Student: The target is the nucleoid-associated protein GRFL_3527 from Christiangramia: MFGDMMGMMNKIKEAQEKVEATKERMKTVMIDESSSDGLLKVTVNANREIKSINVADELMDDKEQLEDYLILTLNKALSRASEINEREVAAAAKDGMPDIPGLDMFK

The starting design is a 75-residue minibinder: SSESEEEAAEEDIKLEIEMIKEFRRFISRLIRILKENKKNNPNSPVIDEVIDILYSLKKQLKEMLKELEEELEDS

Folding the sequences together gives this model.
Amino acid sequence: MFGDMMGMMNKIKEAQEKVEATKERMKTVMIDESSSDGLLKVTVNANREIKSINVADELMDDKEQLEDYLILTLNKALSRASEINEREVAAAAKDGMPDIPGLDMFK
Amino acid sequence: SSESEEEAAEEDIKLEIEMIKEFRRFISRLIRILKENKKNNPNSPVIDEVIDILYSLKKQLKEMLKELEEELEDS
């Protein structure tokens, strides 16, 4: 009992540490996205922080078009960032869960 | 000698109670971290599953604490 409990507690502690480390690592994972014509390029990280925006001269002549490009391209980049973040954090958390002994302990 | 054996048994129960309490605190910290992550990623079914497992484990540990504390009180 104590040995099994200590093993599970160590796994939960390791999962907490791995989740925290994964959340920090997400800040260094970069996502590059562009408009279909390549006139707007953005870079965000997996922590949903915008790192750069590169605007082609052609877009500078039409303010409304630039605003539409920004909304579309940034939202696509941030959506990809959220998907990566969720997958990595979930994987780190699930890796530390006991092999369904919680279901056995339910009984 | 009988008094000494009873004191050793009570000390063992107290140690087990403290370990279970510590385990429940680790579980609570992990639940908090995962719930905070969900604020940024609300559609997270794998994280929801993990949180459910952790709550179930925490509940089982609470029942174990109740039984151990009753055993200590009866002695």
């Amino acid at each position: 009992m104590f040995g099994d409990m200590m093993g599970m507690m160590n796994k939960i502690k390791e999962a907490q540490e791995k989740v925290e480390a994964t959340k920090e690592r997400m800040k260094t994972v970069m996502i590059d996205e562009s408009s279909s014509d390549g006139l707007l390029k953005v870079t965000v990280n997996a922590n949903r922080e915008i790192k750069s925006i590169n605007v082609a001269d052609e877009l500078m002549d039409d303010k409304e078009q630039l605003e539409d490009y920004l909304i579309l391209t940034l939202n696509k980049a941030l959506s990809r960032a959220s998907e990566i973040n969720e997958r990595e954090v979930a994987a780190a958390a699930k890796d530390g869960m006991p092999d369904i002994p919680g279901l056995d302990m339910f009984k | 000698s009988s008094e000494s054996e009873e004191e050793a048994a009570e000390e063992d129960i107290k140690l087990e109670i403290e370990m279970i309490k510590e385990f429940r605190r680790f579980i609570s910290r992990l639940i908090r971290i995962l719930k905070e992550n969900k604020k940024n990623n609300p559609n997270s079914p794998v994280i929801d599953e993990v949180i459910d497992i952790l709550y179930s484990l925490k509940k089982q540990l609470k029942e174990m604490l109740k039984e151990l504390e009753e055993e200590l009180e009866d002695s």

Where do they meet?

Tutor: The binder's first helix lies along the target's N-terminal helix, from F2 to E20, with binder F23 against target M5, M8, M9 and I12. The binder's connecting loop sits near target R48 and E86, and its second helix covers target A90, A93, K94 and M97. All structures and binding effects here are predictions from modelled interfaces, not measurements.

Student: For the first trial, does N37R with V50T increase predicted binding, decrease it or leave it unchanged?

Tutor: It decreases it sharply. Binder N37 rests on target V89, and binder V50 on target A93, K94 and M97. Adding charge and polarity against these largely nonpolar patches may be costly, but the variant has no reliable pose to check. The starting design remains the running best.

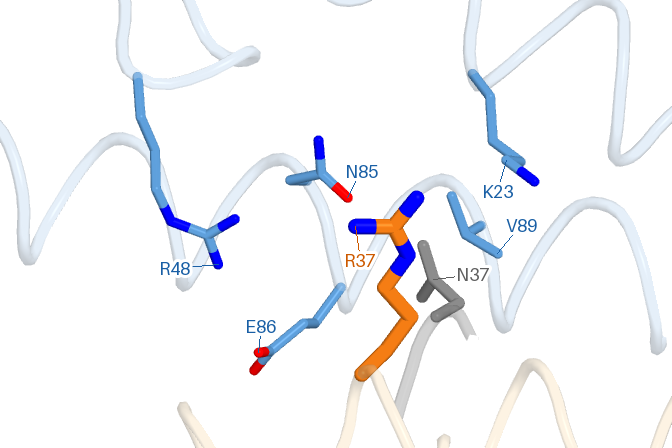
Binder N37R near target K23, R48, N85, E86 and V89, with the old side chain gray, the new one orange and target residues blue. In every panel, a dashed line is a polar contact in that particular model; the description keeps to bonds found in a majority of the models.

Student: Is L15F with I27W worth synthesizing, going by its predicted binding?

Tutor: No, it is predicted to bind far worse. Binder L15 has no consistent target contact, and binder I27 only grazes target I12. The larger rings might disturb the binder's own packing, but without a dependable pose the contacts offer no explanation. Both are dropped.

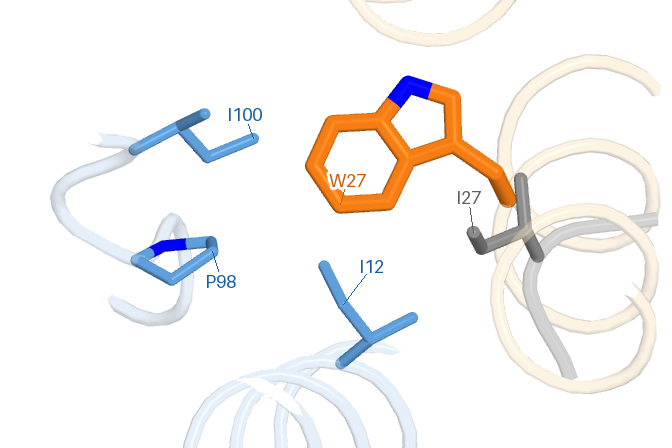
Binder I27W with target I12, P98 and I100.

Student: What happens if we go with L34Y and Q60R?

Tutor: Predicted binding gets much weaker, so neither stays. Binder L34 sits on target A93 and binder Q60 on target M105. Tyrosine may be too bulky against the alanine, or arginine may suit the methionine poorly; no convincing pose emerges to tell us.

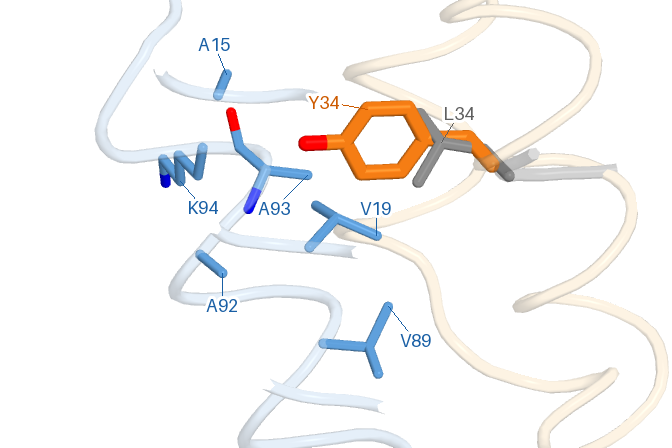
Binder L34Y, laid onto the earlier design's pose, with target A15, V19, V89, A92, A93 and K94.

Student: Should I47E be considered a predicted gain-of-binding variant?

Tutor: No, it is predicted to lose a great deal, and is discarded. Binder I47 presses against target A90, while the variant finds no reliable pose. A carboxylate would likely be costly to bury there, especially near the acidic target E86.

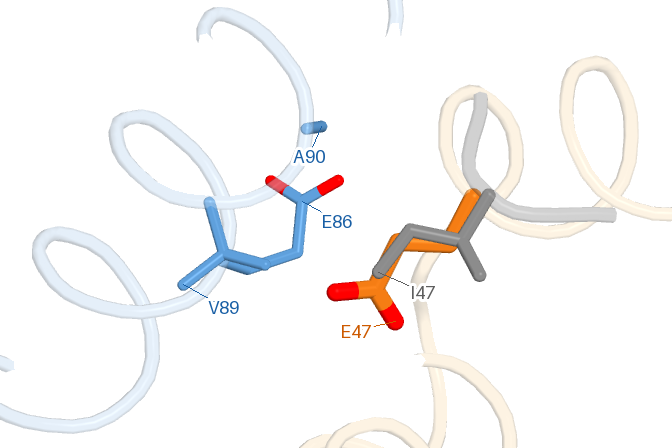
Binder I47E with target E86, V89 and A90.

Student: How would you classify E16R with E22Q?

Tutor: Predicted binding is essentially unchanged. Binder residue 16 still leans on target F2, and binder residue 22 still just brushes target M9. Binder I53 picks up target L103, to no net benefit. Charge seems to matter little at these mutated positions, and we keep the starting design.

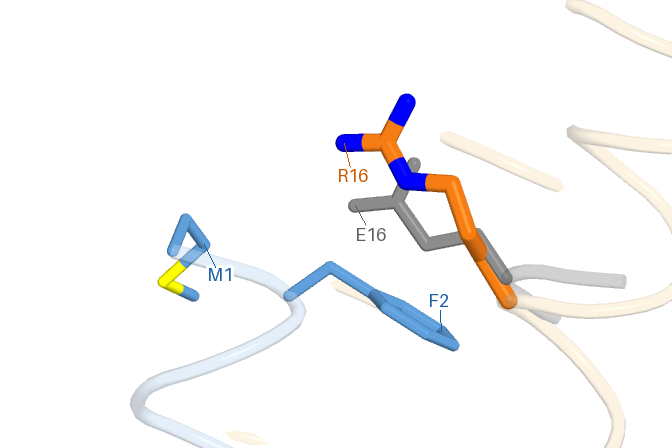
Binder E16R with target M1 and F2.

Student: Would N41D with I47V be worth making?

Tutor: No, it is expected to bind much worse, so we leave it. Binder N41 touches target E86, which could repel an aspartate, and valine offers target A90 less surface than binder I47 does. Either could be responsible, and the variant's pose is too uncertain to say more.

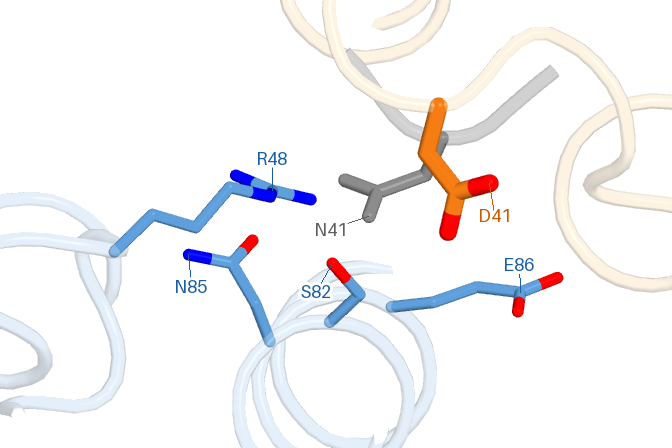
Binder N41D with target R48, S82, N85 and E86.

Student: What happens with E16D alone?

Tutor: Nothing really; predicted binding is roughly unchanged. The shorter aspartate still reaches target F2, suggesting that this contact is undemanding about length as well as charge. The running best stays put.

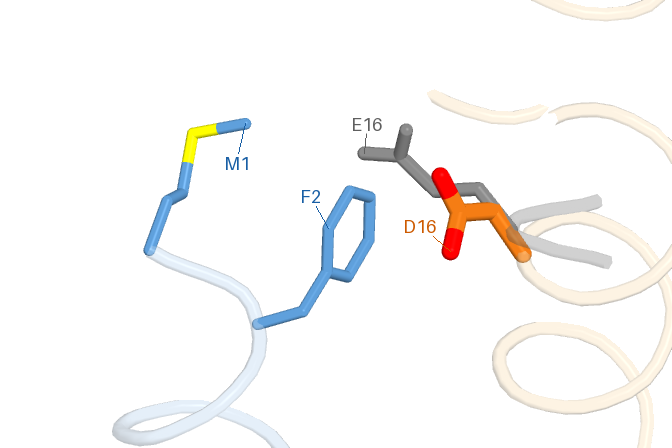
Binder E16D with target M1 and F2.

Student: Does M19E count as a gain in modelled binding?

Tutor: No, it is predicted to be neutral, and is not kept. Binder M19 nestles against target F2, M5 and M6, whereas glutamate only skims target F2, M6 and M9. Losing that packing costs surprisingly little, so this end of the interface may contribute only modestly.

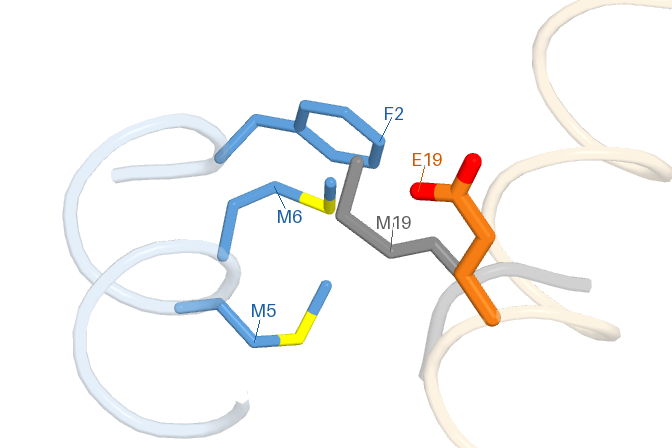
Binder M19E with target F2, M5 and M6.

Student: Is predicted binding increased, decreased or unchanged by N40D with L57I?

Tutor: Decreased, in the prediction. Binder residue 40 keeps its backbone hydrogen bond to target R48, but isoleucine at 57 loses the leucine's contact with target M105, and binder V50 leaves target M97. New hydrogen bonds to target S82 and E86 apparently fail to make up for that nonpolar packing. Neither mutation is kept.

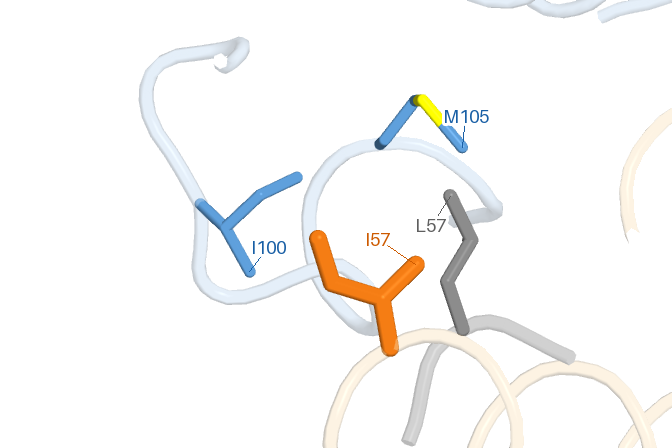
Binder L57I with target I100 and M105.

Student: Is F26V worth synthesizing?

Tutor: Yes, likely so: predicted binding improves. Valine keeps the phenylalanine's contacts with target M9 and K13 and adds target I12. Binder L57 and L61 also gain target F106. The smaller side chain may let the helices settle together more comfortably. This becomes the running best.

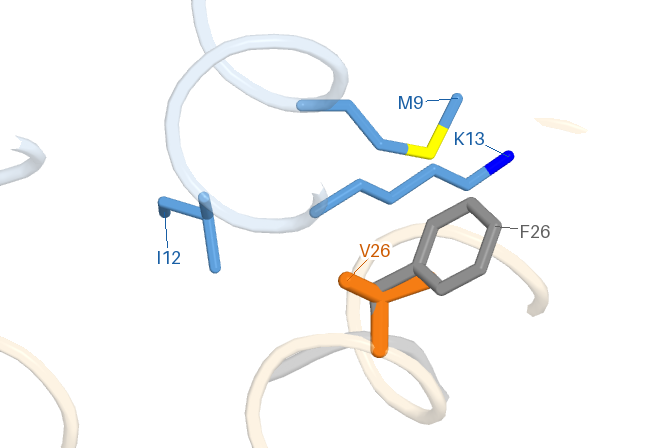
Binder F26V with target M9, I12 and K13.

Student: On that background, what happens with F23M and L61F?

Tutor: Predicted binding gets far weaker. Methionine at binder 23 keeps target M8, M9 and I12 but loses the ring's contacts with target M5 and F106. Binder residue 61 also leaves target F106, moving to target M8. The pair seems to loosen a hydrophobic cluster, though the blame cannot be divided. Both are dropped.

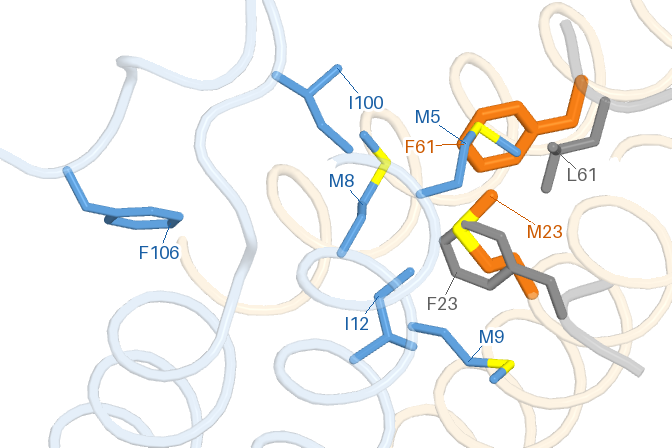
Binder F23M and L61F with target M5, M8, M9, I12, I100 and F106.

Student: Is E36D with Q60E expected to be a gain-of-binding variant?

Tutor: No, it is predicted to lose binding. Binder D36 forms a salt bridge with target K23, which the glutamate hardly reached. But binder residue 60 shifts from target D104 to F106, perhaps through charge repulsion, while binder L61 and M64 lose target F106 and binder V50 loses target A93. That packing may outweigh the salt bridge. The running best is unchanged.

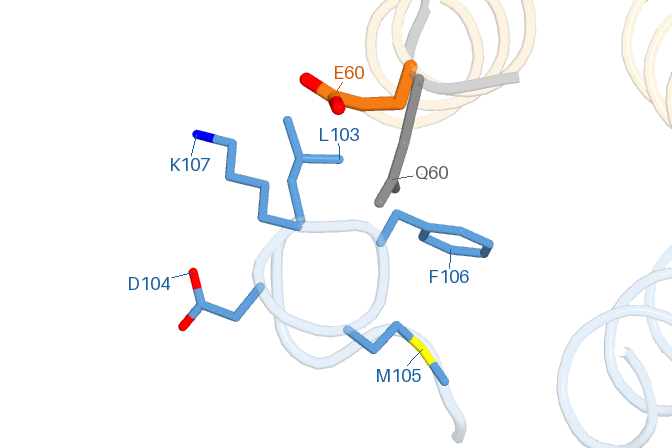
Binder Q60E with target L103, D104, M105, F106 and K107.

Student: How would you classify N40K with N41F?

Tutor: Predicted binding is increased. Binder K40 retains the backbone hydrogen bond to target R48 and adds one to the backbone of target N47. Binder F41 gives up the asparagine's hydrogen bond to target N85 but spreads across target N47, R48, S82 and N85. Even polar residues offer carbon surfaces to a ring, which may help here. The credit belongs to the pair, and both join the running best.

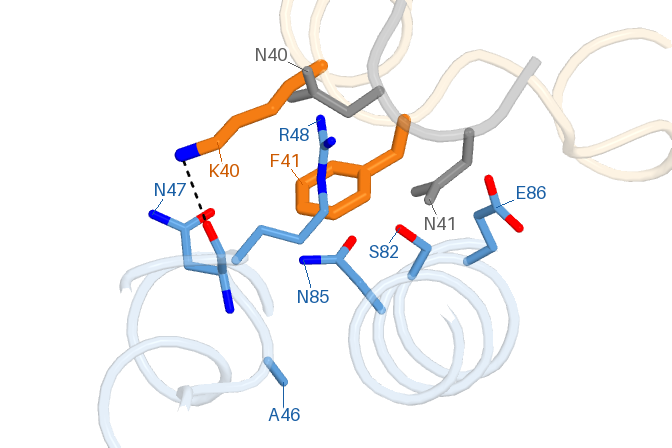
Binder N41F and N40K with target A46, N47, R48, S82, N85 and E86.

Student: Is I47F worth making from there?

Tutor: No, it is predicted to bind far worse. The ring keeps the isoleucine's contacts with target V89 and A90 and adds target E86, yet binder K40 loses its hold on target N47, hydrogen bond included. The extra bulk may push the neighbouring loop out of place. Binder I47 stays.

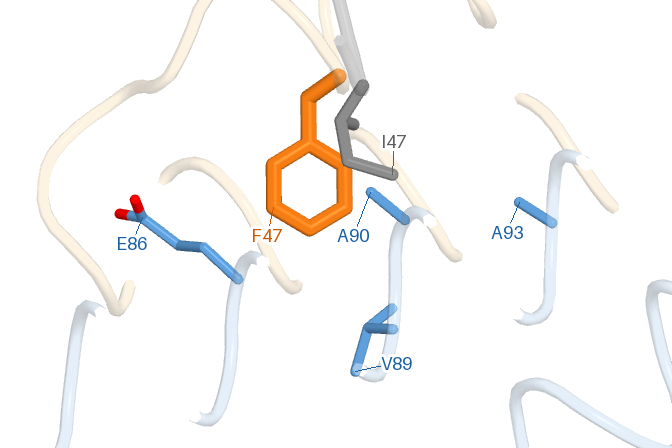
Binder I47F with target E86, V89, A90 and A93.

Student: What if we go with V26L and I47L?

Tutor: Predicted binding is about the same. Binder L26 keeps target M9 and K13, loses target I12 and gains a backbone hydrogen bond to target Q16. Binder L47 keeps target A90 but loses target V89. These conservative swaps seem tolerated together, though their effects could be cancelling. Neither is carried forward.

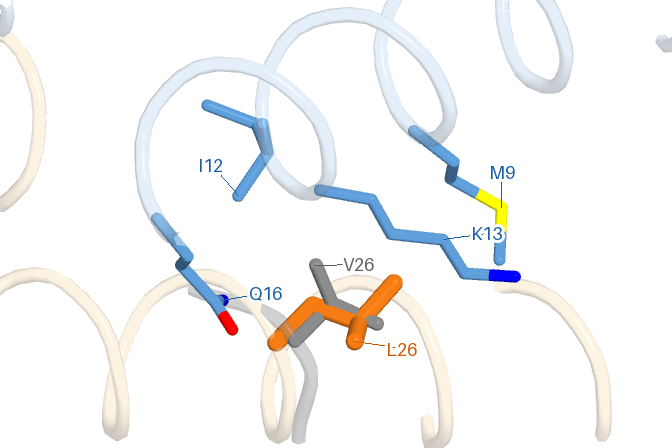
Binder V26L with target M9, I12, K13 and Q16.

Student: Should E16Q with L30F be considered a predicted gain-of-binding variant?

Tutor: Yes, it is predicted to gain binding, and becomes the running best. Binder residue 16 still touches target F2. Binder F30 keeps the leucine's contacts with target I12 and Q16 and extends to target A15, V19 and A93, bridging two target helices. Since earlier changes at binder 16 were neutral, the ring is the likelier cause, although it is never tested alone.

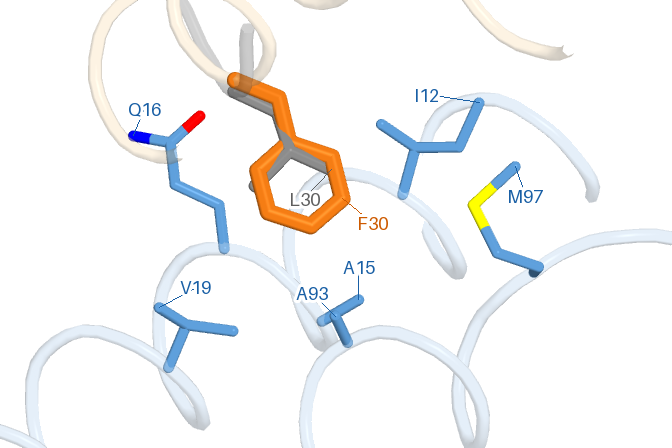
Binder L30F with target I12, A15, Q16, V19, A93 and M97.

Student: Which design is best overall?

Tutor: The one carrying E16Q, F26V, L30F, N40K and N41F: SSESEEEAAEEDIKLQIEMIKEFRRVISRFIRILKENKKKFPNSPVIDEVIDILYSLKKQLKEMLKELEEELEDS

It is predicted to bind far better than the starting design, and its modelled interface is a confident one.

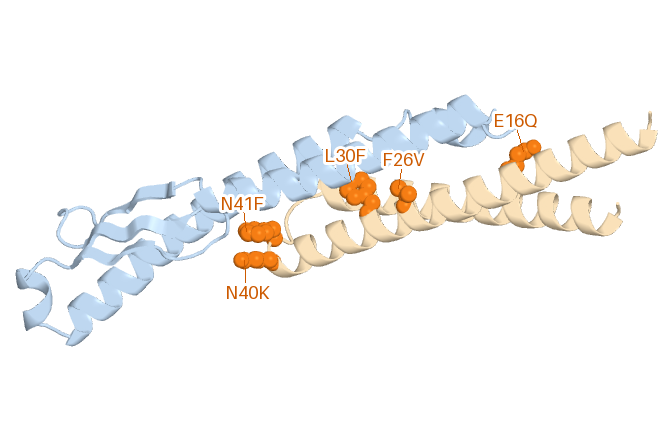
The final complex, with the target pale blue, the binder pale orange and side chains that differ from the start as orange spheres.

Student: So what does this target want from a binder?

Tutor: The predictions favor nonpolar packing, sized to each spot. On the binder's first helix, that means F23 against the target's methionines and I12, valine in preference to phenylalanine at 26, and probably a ring at 30 reaching target V19 and A93. Around the binder's loop, they favor K40 and F41 together, against target N47, R48 and N85. On the binder's second helix, they favor isoleucine, or perhaps leucine, at 47 against target A90, with V50 on target M97 and L57, L61 and M64 around target F106. Binder positions 16 and 19 look forgiving.

They argue against an acid or a ring at binder 47. Less certainly, because those mutations came in pairs, they disfavor acids at binder 40, 41 and 60, extra bulk at binder 27 and 34, and trading nonpolar packing for new hydrogen bonds or a salt bridge.